Changing a minibinder against a tetratricopeptide repeat-containing protein

The target was a tetratricopeptide repeat-containing protein, or possibly one domain of it.

Target sequence: MKKWMFFGALLCLGLGGCATHGCDTSAPGSPCRADYLLYQNDMLQAKLLINERREENYELASALLKRAAKQDATGEAEFYQAVLLIRLGADEHQVNDMLKESADRKYPLAIALLAERTATRDQEKALIYRSQYDELDVAKSGYPSFAQALIVVNKLVARNK

Starting binder sequence: MSYELAFTMLDQLRESGLEDKDWLLFEAFQFRNQASRMPEGSEEREAYEKLAEVLEKVADEGVEEAYEEVRKERDKEENQ

Co-folded model of the target and the binder:
């Protein structure tokens, strides 16, 4: 484990277009690589803590997800934050808002979960989420199917194993 | 290529005892999806593809077999 993972990246303060250039995440010691590695470690650790199902670790998992969300473009961090909210019995509006942020980035599990959670109250809206799932590149590849996504997400949101 | 993230993932999977194949295969798919958005031949793409391969191996053969395979690959690369 690297002791200086807190070493801040001085983002490029470039004149105009610098923020639009990709960073070289492969260069050892570069600020972009440090941010990339921190993001990947935060996301992985949070997901594993969530799968361990020890409630005393949920505060740490949440903090890791919030930090990972700064770099995450996939919606994964918001999805796992929603998993924690569900397990902790949070308000339905709070849960749905978090899932919608994740689904807006096209995270497959968030779209699948929204389709399922909406089905009992608004069948037309649930069909819209199902159609969004069917438009994903994952659906065109055949894995995970909508049914397989539901298997994964339903295990994740269950309070007990 | 850097094997550090792969070893970190394997260490955490071993410690957690997580064996849910459905989750492991979904995670592998997500890493492959991320890799497809990166330039061909880039080190970032290769790193994501490696993580996916490791997760698939864990799902198929368990964490200890995957750990040994990654260690063997790193050792071979260092001896070149």
């Amino acid at each position: 484990m690297k002791k200086w993972m807190f070493f801040g990246a001085l983002l490029c303060l470039g004149l105009g277009g610098c923020a639009t250039h990709g960073c070289d995440t492969s260069a050892p010691g570069s600020p972009c690589r440090a941010d990339y590695l921190l993001y990947q470690n935060d996301m992985l650790q949070a997901k594993l803590l969530i799968n361990e199902r020890r409630e005393e670790n949920y505060e740490l998992a949440s903090a890791l997800l919030k930090r990972a969300a700064k770099q995450d473009a996939t919606g994964e961090a918001e999805f796992y934050q929603a998993v924690l909210l569900i397990r902790l019995g949070a308000d339905e509006h709070q849960v749905n808002d978090m899932l919608k942020e994740s689904a807006d980035r096209k995270y497959p599990l968030a779209i699948a979960l929204l389709a399922e959670r909406t089905a009992t109250r608004d069948q037309e809206k649930a069909l819209i989420y199902r159609s969004q799932y069917d438009e994903l590149d994952v659906a065109k590849s055949g894995y995970p199917s909508f049914a397989q996504a539901l298997i994964v997400v339903n295990k994740l949101v269950a309070r007990n194993k | 290529m850097s094997y550090e993230l792969a070893f970190t993932m394997l260490d955490q999977l071993r410690e957690s005892g997580l064996e849910d194949k459905d989750w492991l295969l979904f995670e592998a798919f997500q890493f492959r999806n991320q890799a497809s958005r990166m330039p061909e031949g880039s080190e970032e793409r290769e790193a994501y593809e490696k993580l996916a391969e490791v997760l698939e191996k864990v799902a198929d053969e368990g964490v200890e077999e995957a750990y040994e395979e990654v260690r063997k690959e790193r050792d071979k690369e260092e001896n070149q």

Every structure and every conclusion about binding here was computed rather than measured.

Changing Met9 to Phe and Ser16 to Pro in the binder's first helix gave a probable wash in predicted binding. Met9 had rested against the target's Leu44, and the larger Phe also reached target Leu48. Pro16 gave up the serine's contact with target Glu52, and the binder shifted position. Gains and losses may have cancelled, and the starting binder remained the parent sequence.

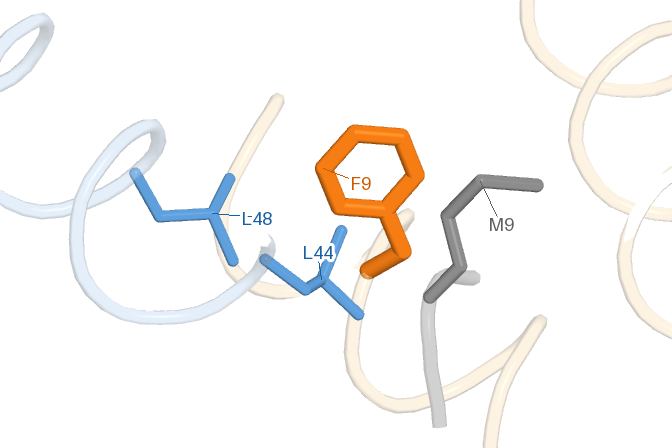
Met9 to Phe, with the old side chain in gray, the new one in orange, and target residues Leu44 and Leu48 in blue. Each close-up shows one of several predicted models, with close polar atoms joined by dashes; some don't hold up in repeat predictions, and the text doesn't count them.

With Gln12 to Asp in the first helix and Gln30 to Tyr in the second, the binder was predicted to hold the target about as firmly. The shorter Asp12 kept the target's Leu48 but lost its Leu44. Tyr30 touched target Thr74 and Tyr107, hydrogen bonding to the threonine, where the glutamine had made only glancing contact. The binder shifted, and neither change was kept.

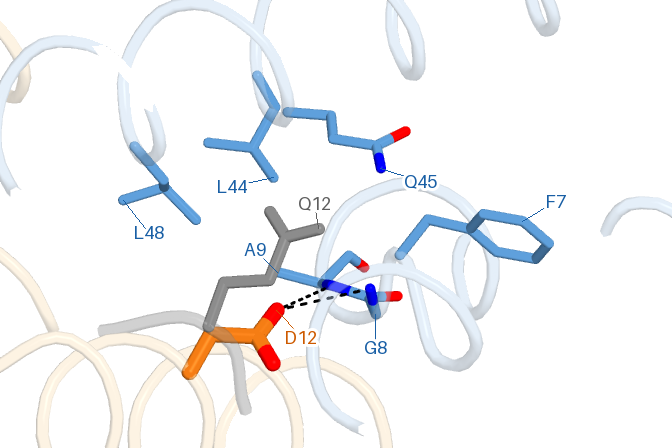
Gln12 to Asp, near target Leu44, Gln45 and Leu48.

Introducing Trp23 to His in the second helix brought a steep decline in predicted binding. The tryptophan had lain against the target's Lys47, Leu48 and Leu156 and hydrogen bonded to its Tyr80. This design could not be placed reliably on the target. Histidine can also form hydrogen bonds, but its smaller, more polar ring probably could not fill the same space.

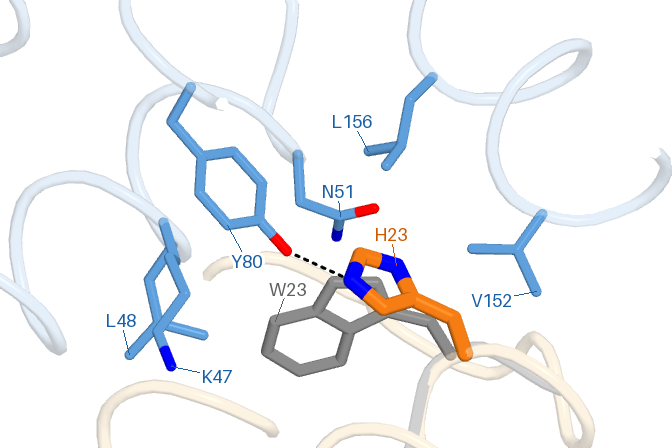
Trp23 to His, among target Lys47, Leu48, Tyr80 and Leu156.

Under Glu27 to Tyr, one helical turn along, predicted affinity fell sharply. Glu27 had formed a salt bridge with the target's Lys47 and a hydrogen bond with its Tyr80, despite sitting near the like charge of target Glu76. Again no trustworthy complex emerged. A bulky, neutral ring cannot form that salt bridge, which may explain the loss.

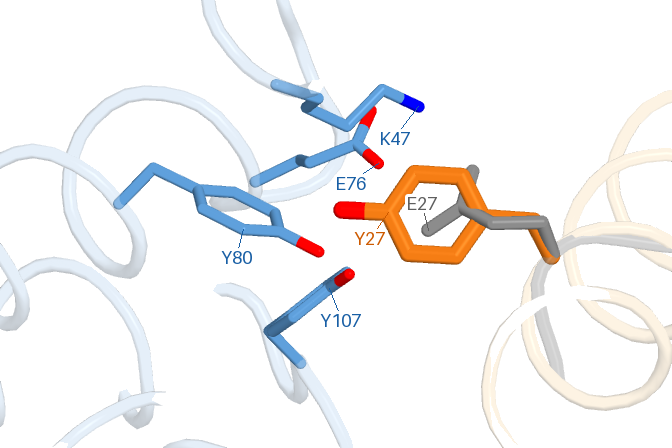
Glu27 to Tyr, laid onto the parent sequence's pose, with target Lys47, Glu76, Tyr80 and Tyr107.

Against the parent sequence, Asp20 to Tyr lost heavily on predicted binding. Asp20, in the loop between the first two helices, had formed a salt bridge with the target's Lys155. Tyrosine merely leaned on that lysine, and the binder's Asp22 also lost its own bridge to it and its contact with target Ile151. Charge pairing seemed to matter more here than added surface.

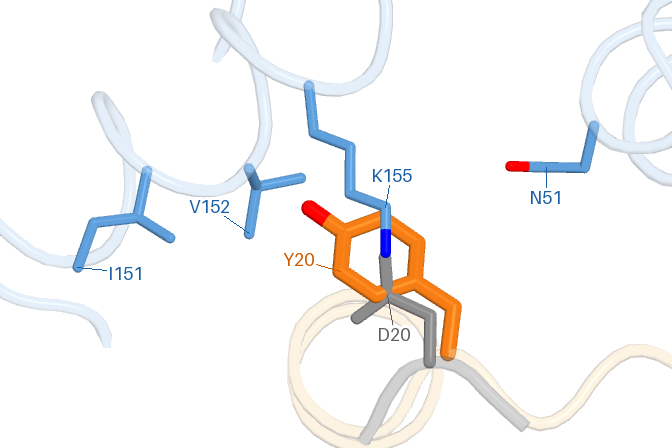
Asp20 to Tyr, beside target Ile151, Val152 and Lys155.

Changing Gln12 to Arg and Gln30 to Glu gave a probable improvement in predicted binding. Arg12 kept the target's Leu48, let go of its Leu44, and formed a salt bridge with its Glu52, something neither Gln nor Asp could do. Glu30 touched target Tyr107, though it lay near the negative Glu76. As the binder shifted, its Met9 and Leu13 also met target Leu48. The salt bridge was a plausible cause, but neither change was tested alone. This design became the parent sequence.

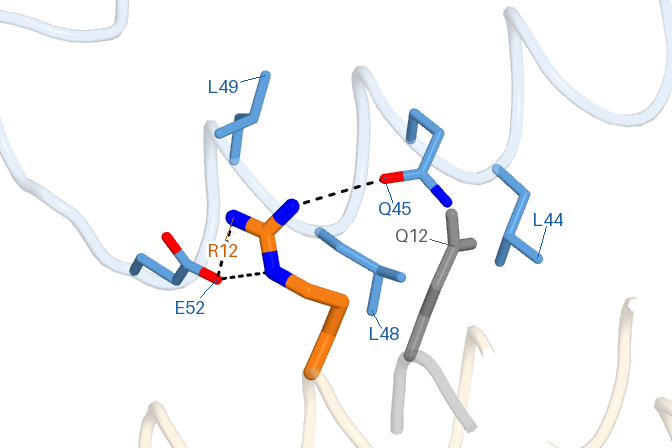
Gln12 to Arg, with target Leu44, Leu48 and Glu52.

With Met9 to Leu and Leu25 to Lys, the binder was expected to hold the target just as firmly. Met9 had spanned the target's Leu44 and Leu48, whereas the shorter leucine made no lasting contact. Position 25, in the second helix, only brushed target Tyr143 with either side chain. The contacts did not explain why the loss at position 9 cost so little. The parent sequence stayed.

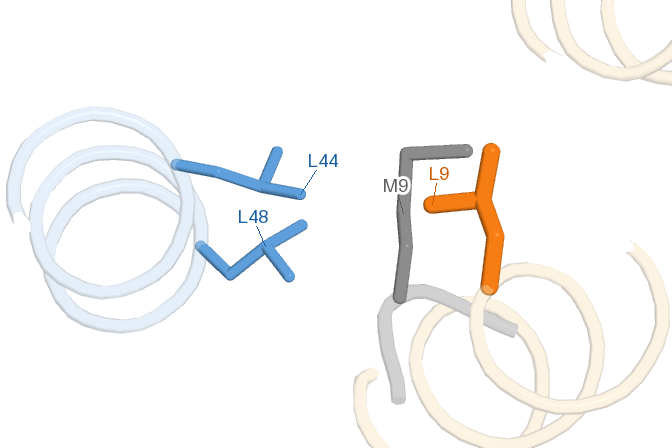
Met9 to Leu, opposite target Leu44 and Leu48.

Introducing Leu13 to Glu in the first helix and Met38 to Phe in the loop after the second produced a large drop in predicted binding. Phe38 touched the target's Tyr36 as methionine had, but Glu13 lost the contact with target Leu48. A charge is a poor partner for leucine, making Glu13 the likelier cause, though Phe38 could not be cleared.

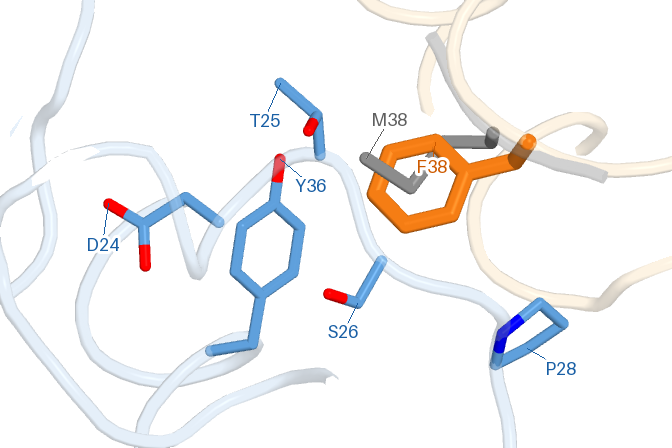
Met38 to Phe, near target Thr25, Ser26 and Tyr36.

Under Leu13 to Glu paired with Phe26 to Leu, predicted affinity went far down, and the design had no dependable placement. Phe26, in the second helix, had nestled among the target's Leu109, Pro144 and Val152, with a backbone hydrogen bond to its Tyr143. Leucine might underfill that hydrophobic site. However, Glu13 was shared with the previous design, so the cost of losing the ring remained uncertain.

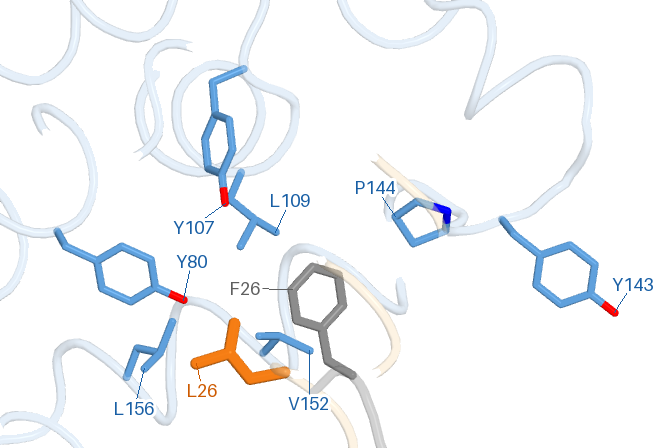
Phe26 to Leu, among target Leu109, Tyr143, Pro144 and Val152.

Against the parent sequence, Glu44 to Pro likely won on predicted binding. Near the start of the third helix, Glu44 had touched the target's Thr25 and Tyr36 and formed a salt bridge with its Arg33. Proline kept only Tyr36, so the contacts alone did not explain the gain. Proline often suits the first turn of a helix, and it may have steadied the backbone there. The change was carried forward.

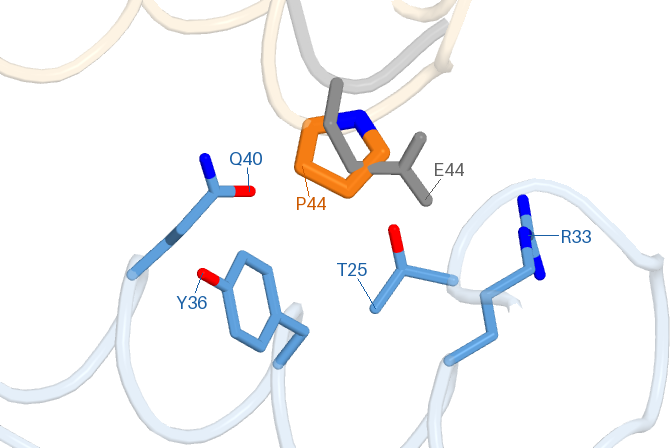
Glu44 to Pro, with target Thr25, Arg33, Tyr36 and Gln40.

Changing Asp22 to Trp, early in the second helix, gave a probable severe impairment of predicted binding. Tryptophan kept the contact with the target's Ile151 and added its Gln148, but gave up the salt bridge to its Lys155. As at position 20, an aromatic ring appeared to be a poor exchange for an acid beside this lysine.

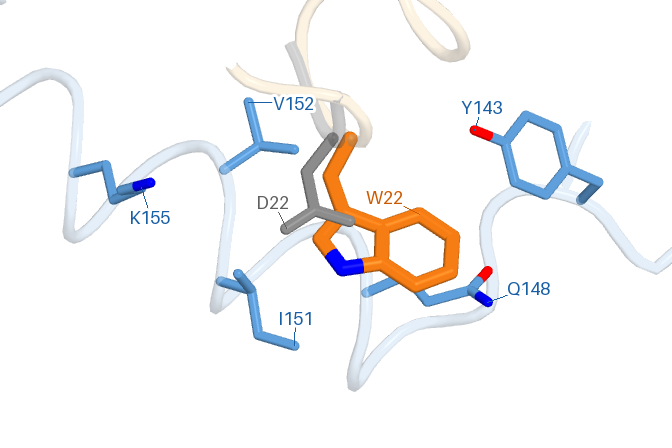
Asp22 to Trp, near target Gln148, Ile151 and Lys155.

With Met38 to Ser and Leu51 to Val, the binder was predicted to hold the target less firmly. Ser38 no longer reached the target's Tyr36, and Val51, in the third helix, lost the leucine's faint contact with target Leu44. The binder's Arg12 also lost its salt bridge. Both side chains had shrunk, and either could have loosened the fit.

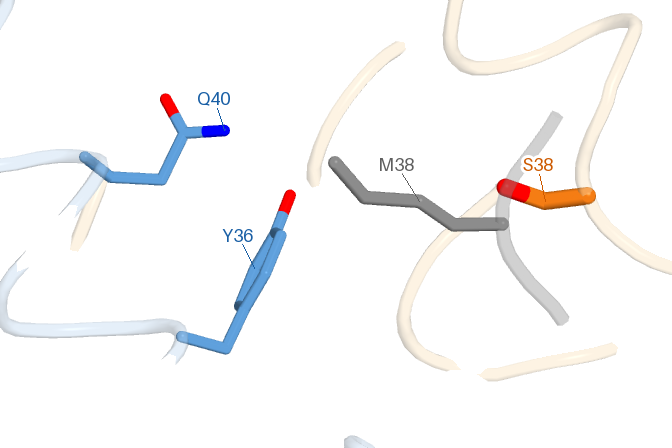
Met38 to Ser, beside target Tyr36 and Gln40.

Introducing Trp23 to Phe and Glu27 to Leu led to a major decline in predicted binding. Phe23 still touched the target's Asn51 and Leu156, and Leu27 still touched its Lys47. Yet neither could hydrogen bond to target Tyr80, and the salt bridge from position 27 was gone. The binder's Glu30 paired with Lys47 instead, apparently without making up the loss. Hydrophobic contact alone seemed insufficient for this pair.

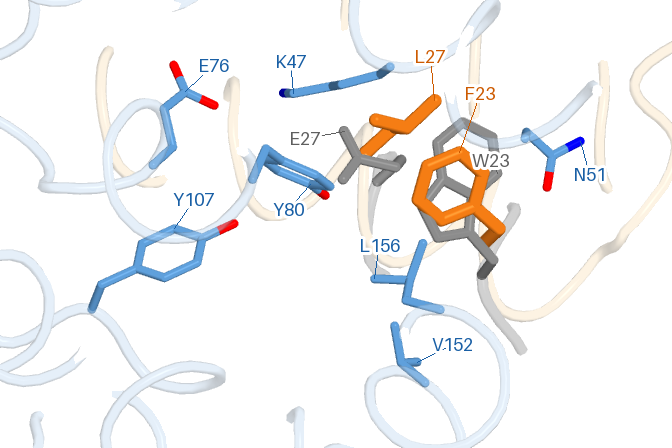
Trp23 to Phe and Glu27 to Leu, with target Lys47, Asn51, Tyr80 and Leu156.

Under Met38 to His, predicted affinity went up. Histidine lay against the target's Tyr36 as methionine had, and the binder's Tyr48 regained contact with the same ring. Histidine offers both a flat face and polar atoms, which may suit a tyrosine, although its own contacts showed no clear reason for the gain. This design became the parent sequence.

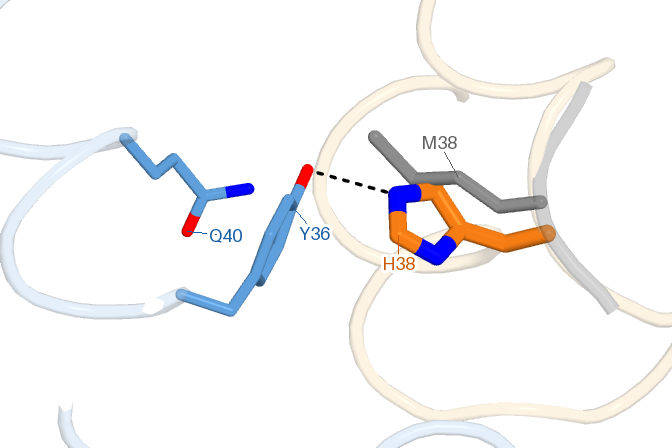
Met38 to His, beside target Tyr36 and Gln40.

Against the parent sequence, Gln34 to Tyr likely tied on predicted binding. Late in the second helix, Gln34 had hydrogen bonded to the target's Tyr39. Tyrosine instead touched and hydrogen bonded to target Thr74 and Glu76, while the binder's Phe26 lost target Tyr107. The new contacts apparently only replaced the old, and the change was set aside.

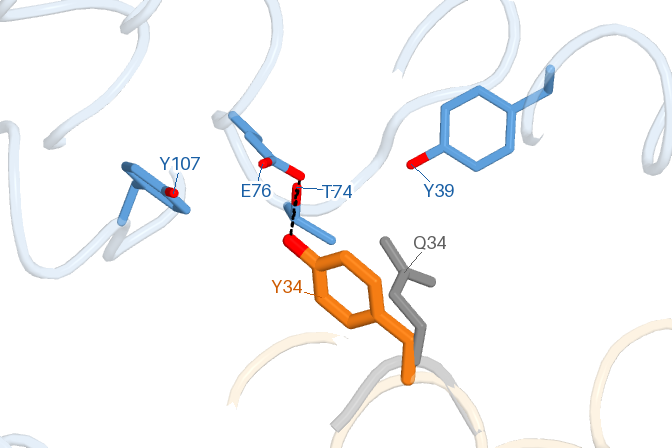
Gln34 to Tyr, with target Tyr39, Thr74, Glu76 and Tyr107.

Changing Leu18 to Val and Pro44 back to Glu gave a probable large impairment of predicted binding. Val18, in the first loop, still touched the target's Asn51. Glu44 recovered the salt bridge to target Arg33 but lost the proline's contact with target Tyr36. This agreed with the earlier preference for proline, though valine may have shared the blame.

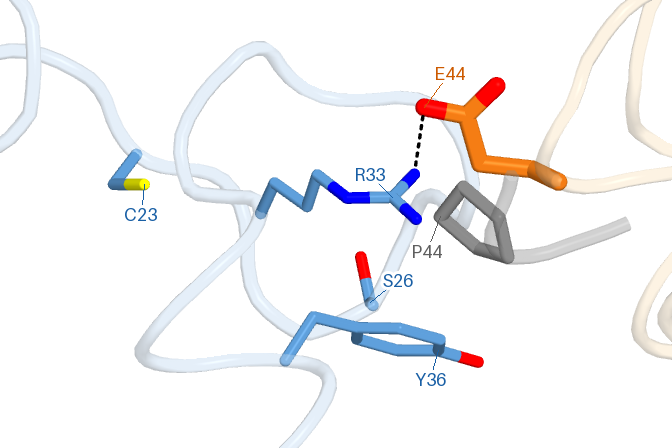
Pro44 to Glu, near target Ser26, Arg33 and Tyr36.

With Leu18 to Tyr, the binder was modelled as holding the target about as firmly. Tyrosine met the target's Asn51 just as leucine had, while the binder's Ser16 slipped away from target Glu52. The loop seemed to accommodate a larger side chain without profiting from it, and Leu18 stayed.

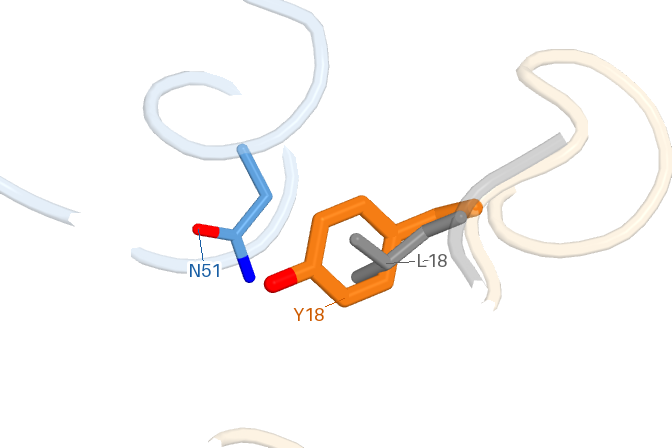
Leu18 to Tyr, next to target Asn51.

Introducing Gln34 to Tyr together with Ala47 to Asn yielded an improvement in predicted binding. Tyr34 again traded the target's Tyr39 for its Thr74 and Glu76. In the third helix, Ala47 had scarcely reached target Gln40, whereas Asn47 lay against it and hydrogen bonded to it, as paired amides can. Since Tyr34 alone had tied on the same parent sequence, Asn47 probably made the difference, whether by itself or with the tyrosine's help. Both changes were kept.

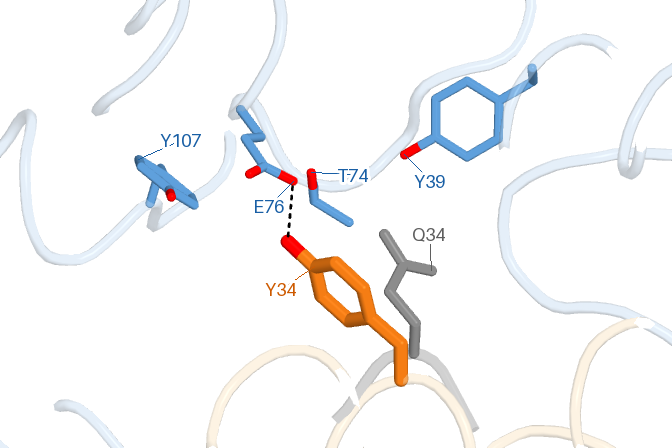
Gln34 to Tyr, shown with target Tyr39, Thr74, Glu76 and Tyr107.

That design was the best overall, with a confidently modelled interface and far better predicted binding than the starting binder. It carried Gln12 to Arg, Gln30 to Glu, Gln34 to Tyr, Met38 to His, Glu44 to Pro and Ala47 to Asn.

Final binder sequence: MSYELAFTMLDRLRESGLEDKDWLLFEAFEFRNYASRHPEGSEPRENYEKLAEVLEKVADEGVEEAYEEVRKERDKEENQ

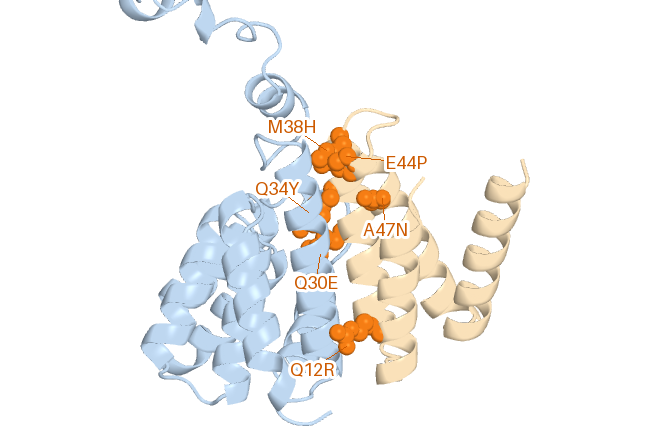
The whole final complex, with the target in pale blue, the binder in pale orange, and side chains that differ from the start as orange spheres.

The predictions favored a core built on the binder's second helix and the loop before it. Position 23 called for tryptophan, large and able to hydrogen bond to the target's Tyr80, and position 27 for glutamate, which engaged both that tyrosine and target Lys47. Aspartates at positions 20 and 22 paired with target Lys155. The binder's Phe26 and Phe29 covered the hydrophobic surface around target Pro144, although neither was tested alone.

Around that core, the predictions favored Leu13 against the target's Leu48 and the combination of Arg12, facing target Glu52, with Glu30, beside target Lys47 and Tyr107. They also favored His38 and Pro44 against target Tyr36, and Asn47 at target Gln40 in the company of Tyr34. Binder positions 9, 18 and 25 appeared more tolerant.

The changes to avoid, by these predictions, were replacing the acids at binder positions 20, 22 or 27 with bulky neutral residues, shrinking Trp23 and, less certainly, putting a charge at position 13 or shortening positions 38 and 51 together. Added aromatic surface did not compensate for lost charge pairing at the target's Lys47 and Lys155.